# Shaping a minibinder against acylphosphatase

The target, an acylphosphatase from the Patescibacteria group: MVQQRLEATISGRVQMVMYRDFVQRYARKLGIAGWVQNNDDGTVTVVAVGDPETLKKFEFQLQKGSVGSRVDDVEASYSETKQAEKFYGFEIRF

The starting binder, 79 residues long: SEEEEKKRKTKILIIINPILDLLLVYYRRRARAAARALRSRRSRNRRRLRRAYRRYKAMIAILKALLRAVLEAIRAIQA

Computed backbone of the complex, before any changes:
């Protein structure tokens, strides 16, 4: 299986609404490794590594968002995985 | 009832979560400001600035641990 790397920046009302919890739960359900973090500018960054089709399902969930959130934009970028970059599960970075 | 108690605990934890997030943002801003002041050649009261910076960093670490614990508690109740 060829894995890809998804990096996304999510804008909207996506902090203080349990959005990172929503992201971690879906990533773990889908078997995706990576992390999610709140940015100081109010956006959220996600880095995920997984099967391309699974990453597309994951991106759809990023756009849908948690209950109480409002996702205004998802800037997603797909690239090759990085050899030195290894993740053990999917974590919330505070 | 046991079910009503679980719902009440979850509601409290959900309310606490954004408060902890706001505090984390506040202390990160304070830590960054102190770090900038310490790098300035015109900084004064460097001893007080270093002490304040260390306290901000300690609070950040505590808040991160509390945020993780709150999320784990919510999940444990809902499991």

The binder's two helices face a site that includes the target's Met16 and Met18, a helix running through Arg20, Asp21 and Arg28, the Gln37 to Asp40 stretch, and terminal Phe94. All structures and binding effects here are computed, not measured. Each trial mutates the reference, the best design so far.

## Across both helices

What does p.Asp21Leu + p.Arg28Gly + p.Lys64Met + p.Arg75Thr do?

Prediction: The set is strongly deleterious, leaving no reliable pose. It removes the salt bridges from binder Asp21 to target Arg20 and binder Arg75 to target Asp21, and alters residues touching target Phe94. No single mutation can be blamed.

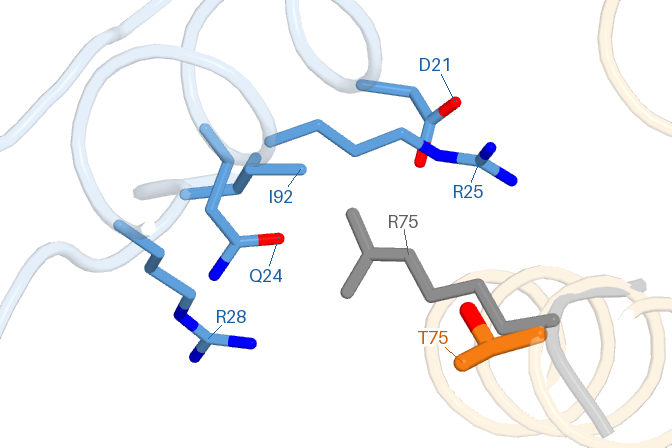
Binder p.Arg75Thr overlaid on the earlier pose near target Asp21 and Gln24, with the old side chain gray, the new orange and target residues blue. In every panel, a dashed line is a polar contact in that particular model; some don't hold up in repeat predictions, and the text doesn't count them.

How does p.Asn17Trp + p.Asp21Leu + p.Leu71Ile + p.Arg75Asp fare?

Prediction: It is very harmful, and the binder cannot be placed confidently. The same salt-bridging residues are replaced, and binder Asp75 would face target Asp21, perhaps turning attraction into repulsion.

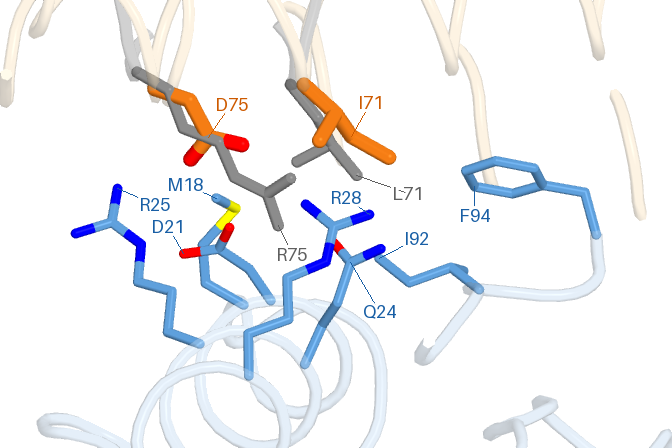
Binder p.Arg75Asp + p.Leu71Ile overlaid on the earlier pose near target Met18, Asp21 and Gln24.

## Beside the target's methionines

What happens with p.Pro18Asn, in helix 1?

Prediction: This is strongly beneficial and becomes the reference. Proline rests against target Met16; asparagine keeps that contact and hydrogen-bonds to the methionine's backbone. Removing proline may also steady the helix.

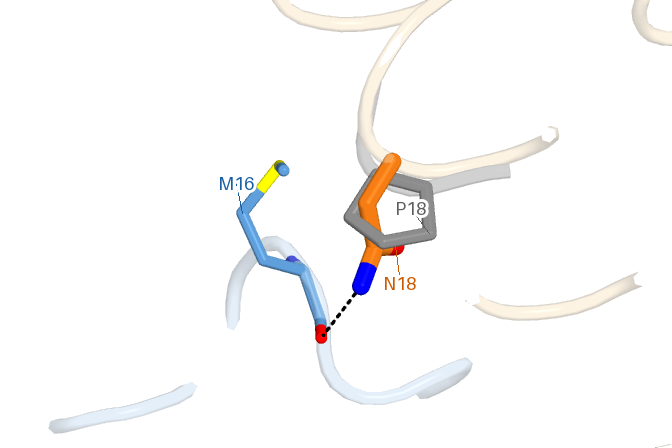
Binder p.Pro18Asn beside target Met16.

And p.Asn17Tyr, next door?

Prediction: The mutation is helpful and is carried forward. Asparagine only grazes target Met18, whereas tyrosine lies against both Met18 and Phe94. A broad aromatic ring plausibly suits these nonpolar neighbors.

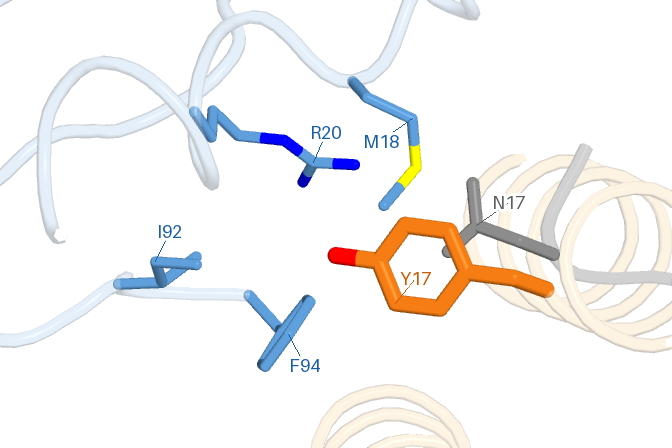
Binder p.Asn17Tyr near target Met18 and Phe94.

## Around the Asn38 to Asp40 stretch and nearby loops

What follows from p.Val25Leu?

Prediction: The effect is neutral, so the reference stands. Valine has no steady partner; leucine reaches target Asp40, though a nonpolar chain probably gains little from a carboxylate.

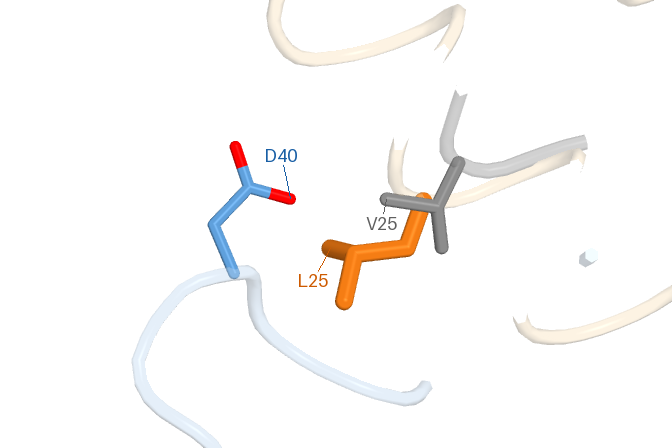
Binder p.Val25Leu near target Asp40.

How does p.Asn18Tyr + p.Arg28Lys + p.Ala34Val + p.Leu71Ile compare?

Prediction: Together they are strongly deleterious. Binder Tyr18 still touches target Met16, and binder Lys28 keeps the hydrogen bond to target Phe94's backbone. However, position 71 loosens against target Asp21, and binder Tyr17 trades its Phe94 contact for a hydrogen bond to target Arg20. Binder position 34 stays clear of the target.

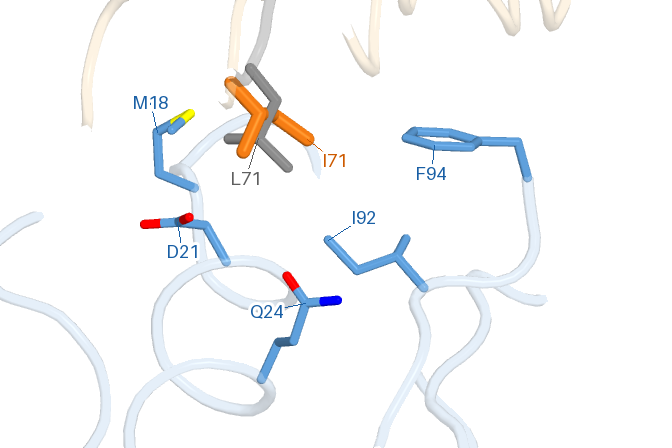
Binder p.Leu71Ile near target Asp21, Ile92 and Phe94.

What about p.Lys7Glu + p.Leu22Arg + p.Leu24Asn + p.Val25Leu?

Prediction: The combination is beneficial, and all four mutations enter the reference. Binder Arg22 retains leucine's contact with target Met16 and adds a hydrogen bond to Gln15. Binder Leu25 meets target Asn38, while binder Arg28 now bonds to Asn38's backbone and leans on Phe94. Binder Asn24 largely lets go of Phe94, and Glu7 has no steady partner. Credit belongs to the group.

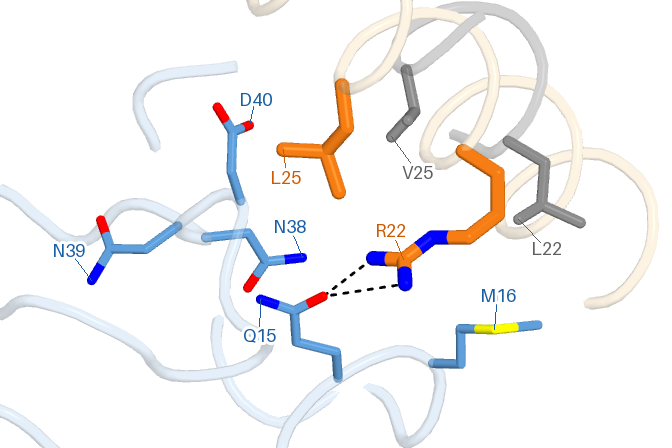
Binder p.Leu22Arg + p.Val25Leu near target Gln15, Met16 and Asn38.

What does p.Leu25Trp bring?

Prediction: It proves very harmful, with no dependable pose. Leucine sits against target Asn38, where tryptophan's rigid double ring may be too bulky.

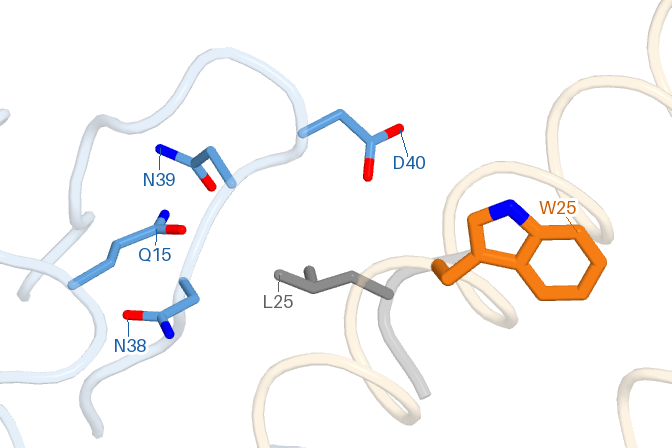
Binder p.Leu25Trp overlaid on the earlier pose near target Asn38 and Asp40.

How does p.Arg29Glu turn out?

Prediction: The charge reversal is deleterious. Arginine lies against target Asp40, while glutamate hardly reaches it, consistent with repulsion between acids. Binder Ile14 also loses touch with target Met18.

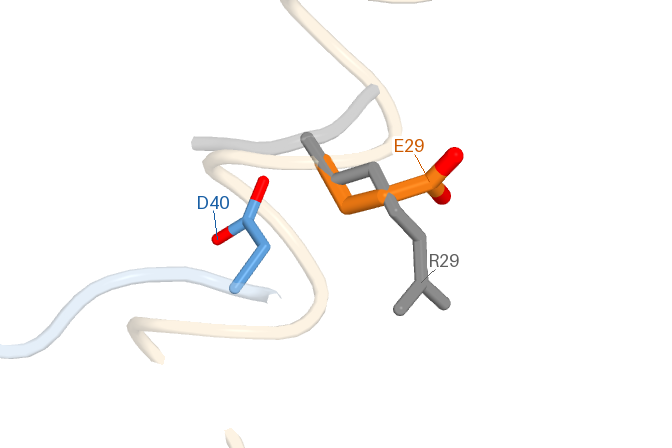
Binder p.Arg29Glu beside target Asp40.

## The Met16 loop and the target's helix

What is the effect of p.Asn18Trp?

Prediction: This mutation is harmful. Tryptophan touches target Met16 but lacks asparagine's hydrogen bond to its backbone, and binder Ile14 slips off target Met18.

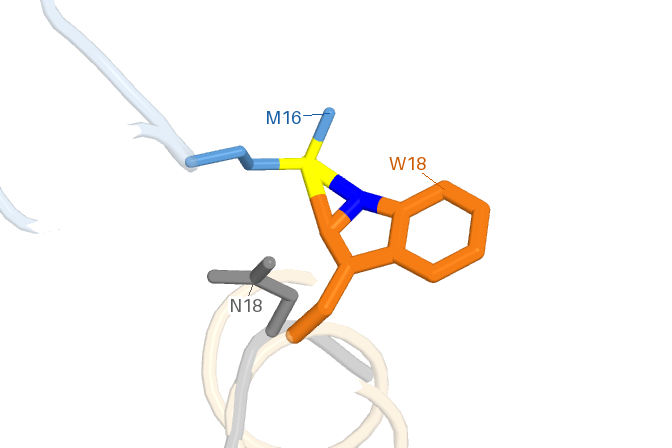
Binder p.Asn18Trp beside target Met16.

Where does p.Asn18His + p.Arg32Ile + p.Arg68Glu + p.Leu71Val lead?

Prediction: The result is strongly deleterious, and the pose becomes uncertain. Binder Arg32's salt bridge to target Asp40 is removed, as is binder Arg68, which bonds to target Ile92's backbone. The residues meeting target Met16 and Asp21 change too, so the cause cannot be isolated.

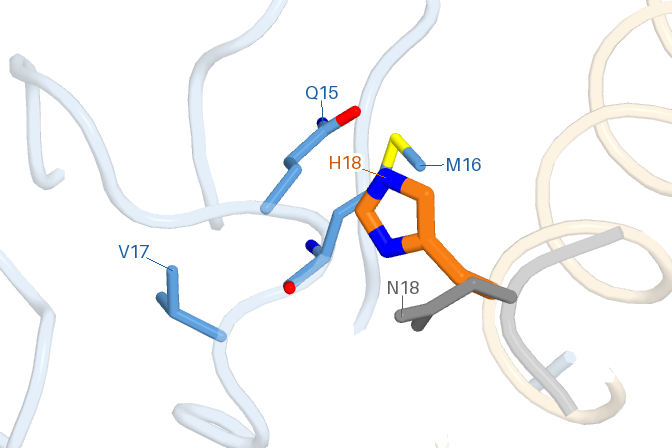
Binder p.Asn18His overlaid on the earlier pose near target Gln15, Met16 and Val17.

What does p.Arg75His do in helix 2?

Prediction: It is very harmful. Binder Arg75 forms a salt bridge with target Asp21 and a hydrogen bond with Gln24, despite the like charge of target Arg28 nearby. Histidine instead hydrogen-bonds to target Asp21 and Arg25, and binder Arg29 gains a bond to Asp40's backbone. These apparently cannot replace the charged pair.

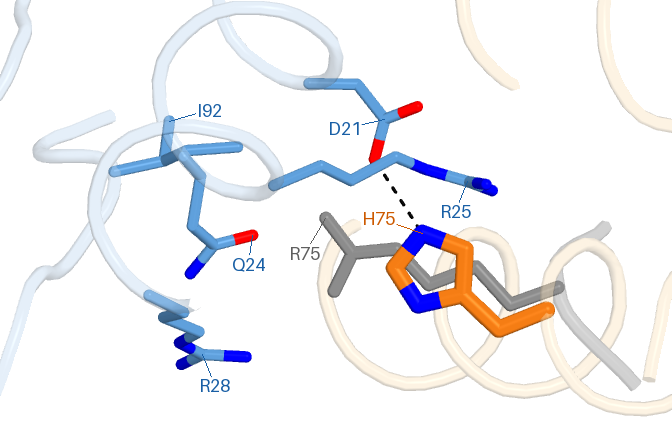
Binder p.Arg75His near target Asp21, Gln24, Arg25 and Arg28.

How does the binder respond to p.Asp21Tyr?

Prediction: The change is strongly deleterious and yields no trustworthy pose. In the reference, binder Asp21 pairs with target Arg20 and hydrogen-bonds to Asn38. Tyrosine lacks the charge and may crowd that space.

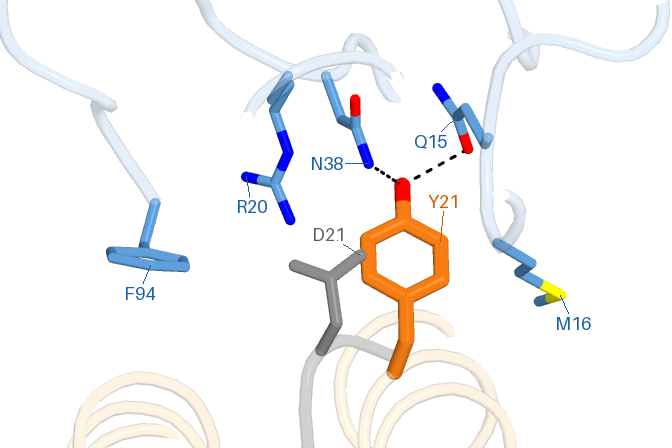
Binder p.Asp21Tyr near target Arg20 and Asn38.

What does p.Asn18Tyr do alone?

Prediction: It is harmful. Tyrosine preserves the hydrogen bond to target Met16's backbone and also touches Met18, while binder Ile14 loses its Met18 contact. That bond alone therefore cannot explain asparagine's advantage; compact size may matter.

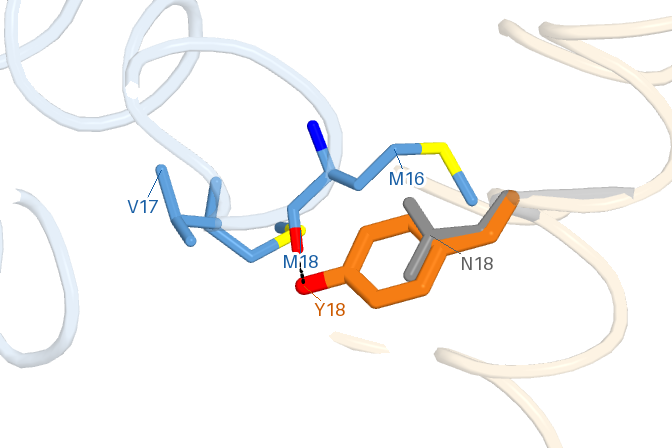
Binder p.Asn18Tyr near target Met16 and Met18.

What comes of p.Tyr17Arg?

Prediction: A large harmful effect follows, with no convincing placement. The ring spanning target Met18 and Phe94 gives way to a positive chain, probably ill suited to that nonpolar surface and to nearby target Arg20.

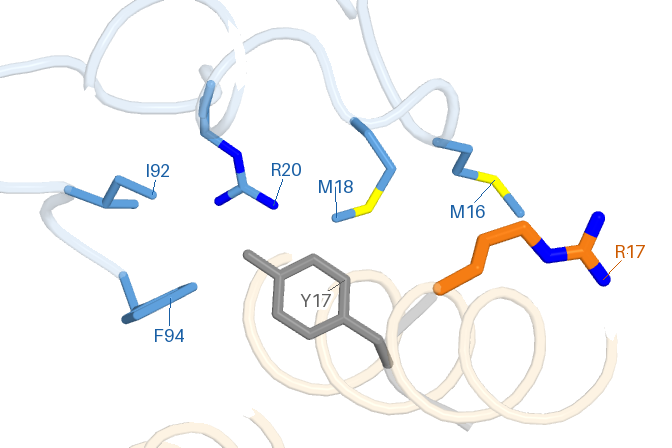
Binder p.Tyr17Arg overlaid on the earlier pose near target Met18, Arg20 and Phe94.

How does p.Leu71Lys fare?

Prediction: It is strongly deleterious, leaving the pose unresolved. Leucine rests against target Asp21, which might seem to invite lysine. With target Met18 and Ile92 close by, however, the position may be too enclosed for a charge.

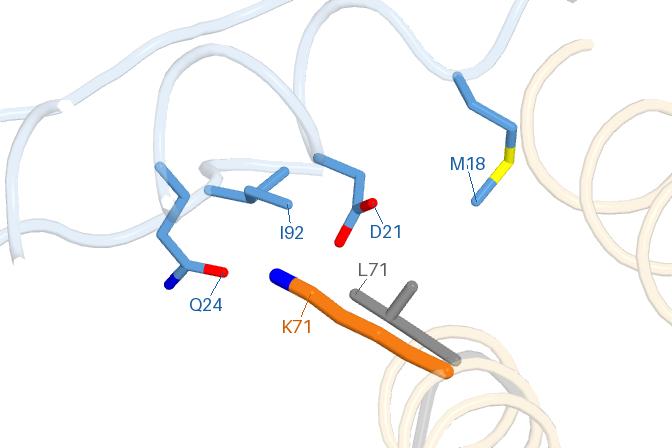
Binder p.Leu71Lys overlaid on the earlier pose near target Met18, Asp21 and Ile92.

And what about p.Asp21Asn?

Prediction: This too is very harmful. Asparagine touches target Met16 and hydrogen-bonds to Arg20, but the salt bridge and the bond to Asn38 disappear, as does binder Ile14's contact with target Met18. Since the shape barely changes, the lost negative charge is the likely cause.

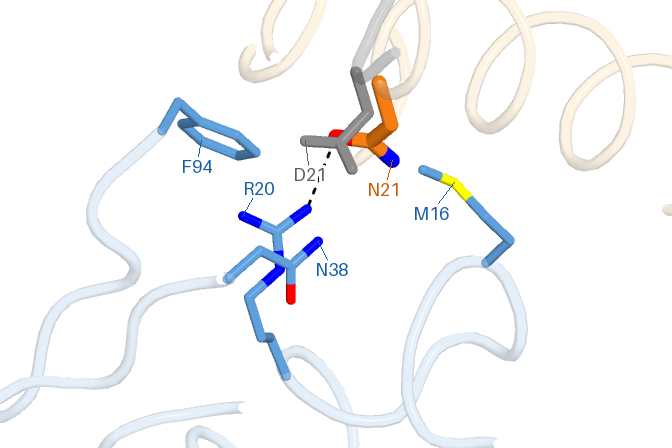
Binder p.Asp21Asn near target Met16, Arg20 and Asn38.

## What this target wants

The best design carries p.Lys7Glu + p.Asn17Tyr + p.Pro18Asn + p.Leu22Arg + p.Leu24Asn + p.Val25Leu. It is predicted to be strongly beneficial relative to the start, with a confidently modelled interface.

Its sequence: SEEEEKERKTKILIIIYNILDRLNLYYRRRARAAARALRSRRSRNRRRLRRAYRRYKAMIAILKALLRAVLEAIRAIQA

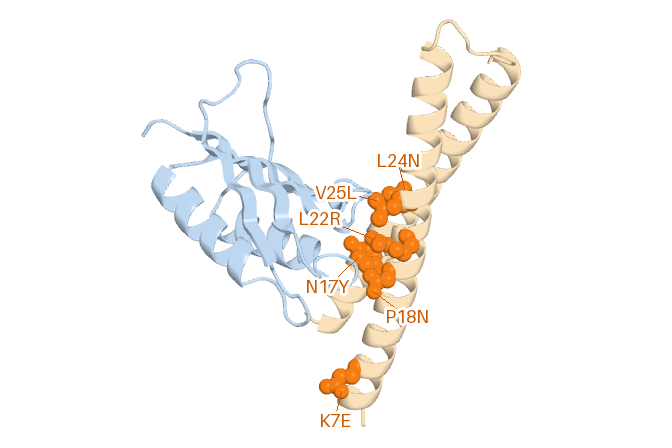
The whole final complex, with the target pale blue, the binder pale orange and side chains that differ from the start as orange spheres.

The predictions favor complementary charges: binder Asp21 opposite target Arg20, binder Arg75 opposite target Asp21, and binder Arg29 beside target Asp40, which binder Arg32 also engages. Near the target's methionines, they favor an aromatic tyrosine at binder position 17, a compact polar asparagine at 18, and leucine at 71.

Binder Arg22 and Leu25 reach target Gln15 and Asn38, though their benefit appears only within a group. Binder Arg28, Lys64, Leu67 and Arg68 surround target Phe94 in the model, but none is tested alone.

The predictions disfavor bulky rings at binder positions 18, 21 and 25, positive charges at 17 and 71, an acid at 29, and trading the salt bridges at 21 or 75 for neutral hydrogen bonds.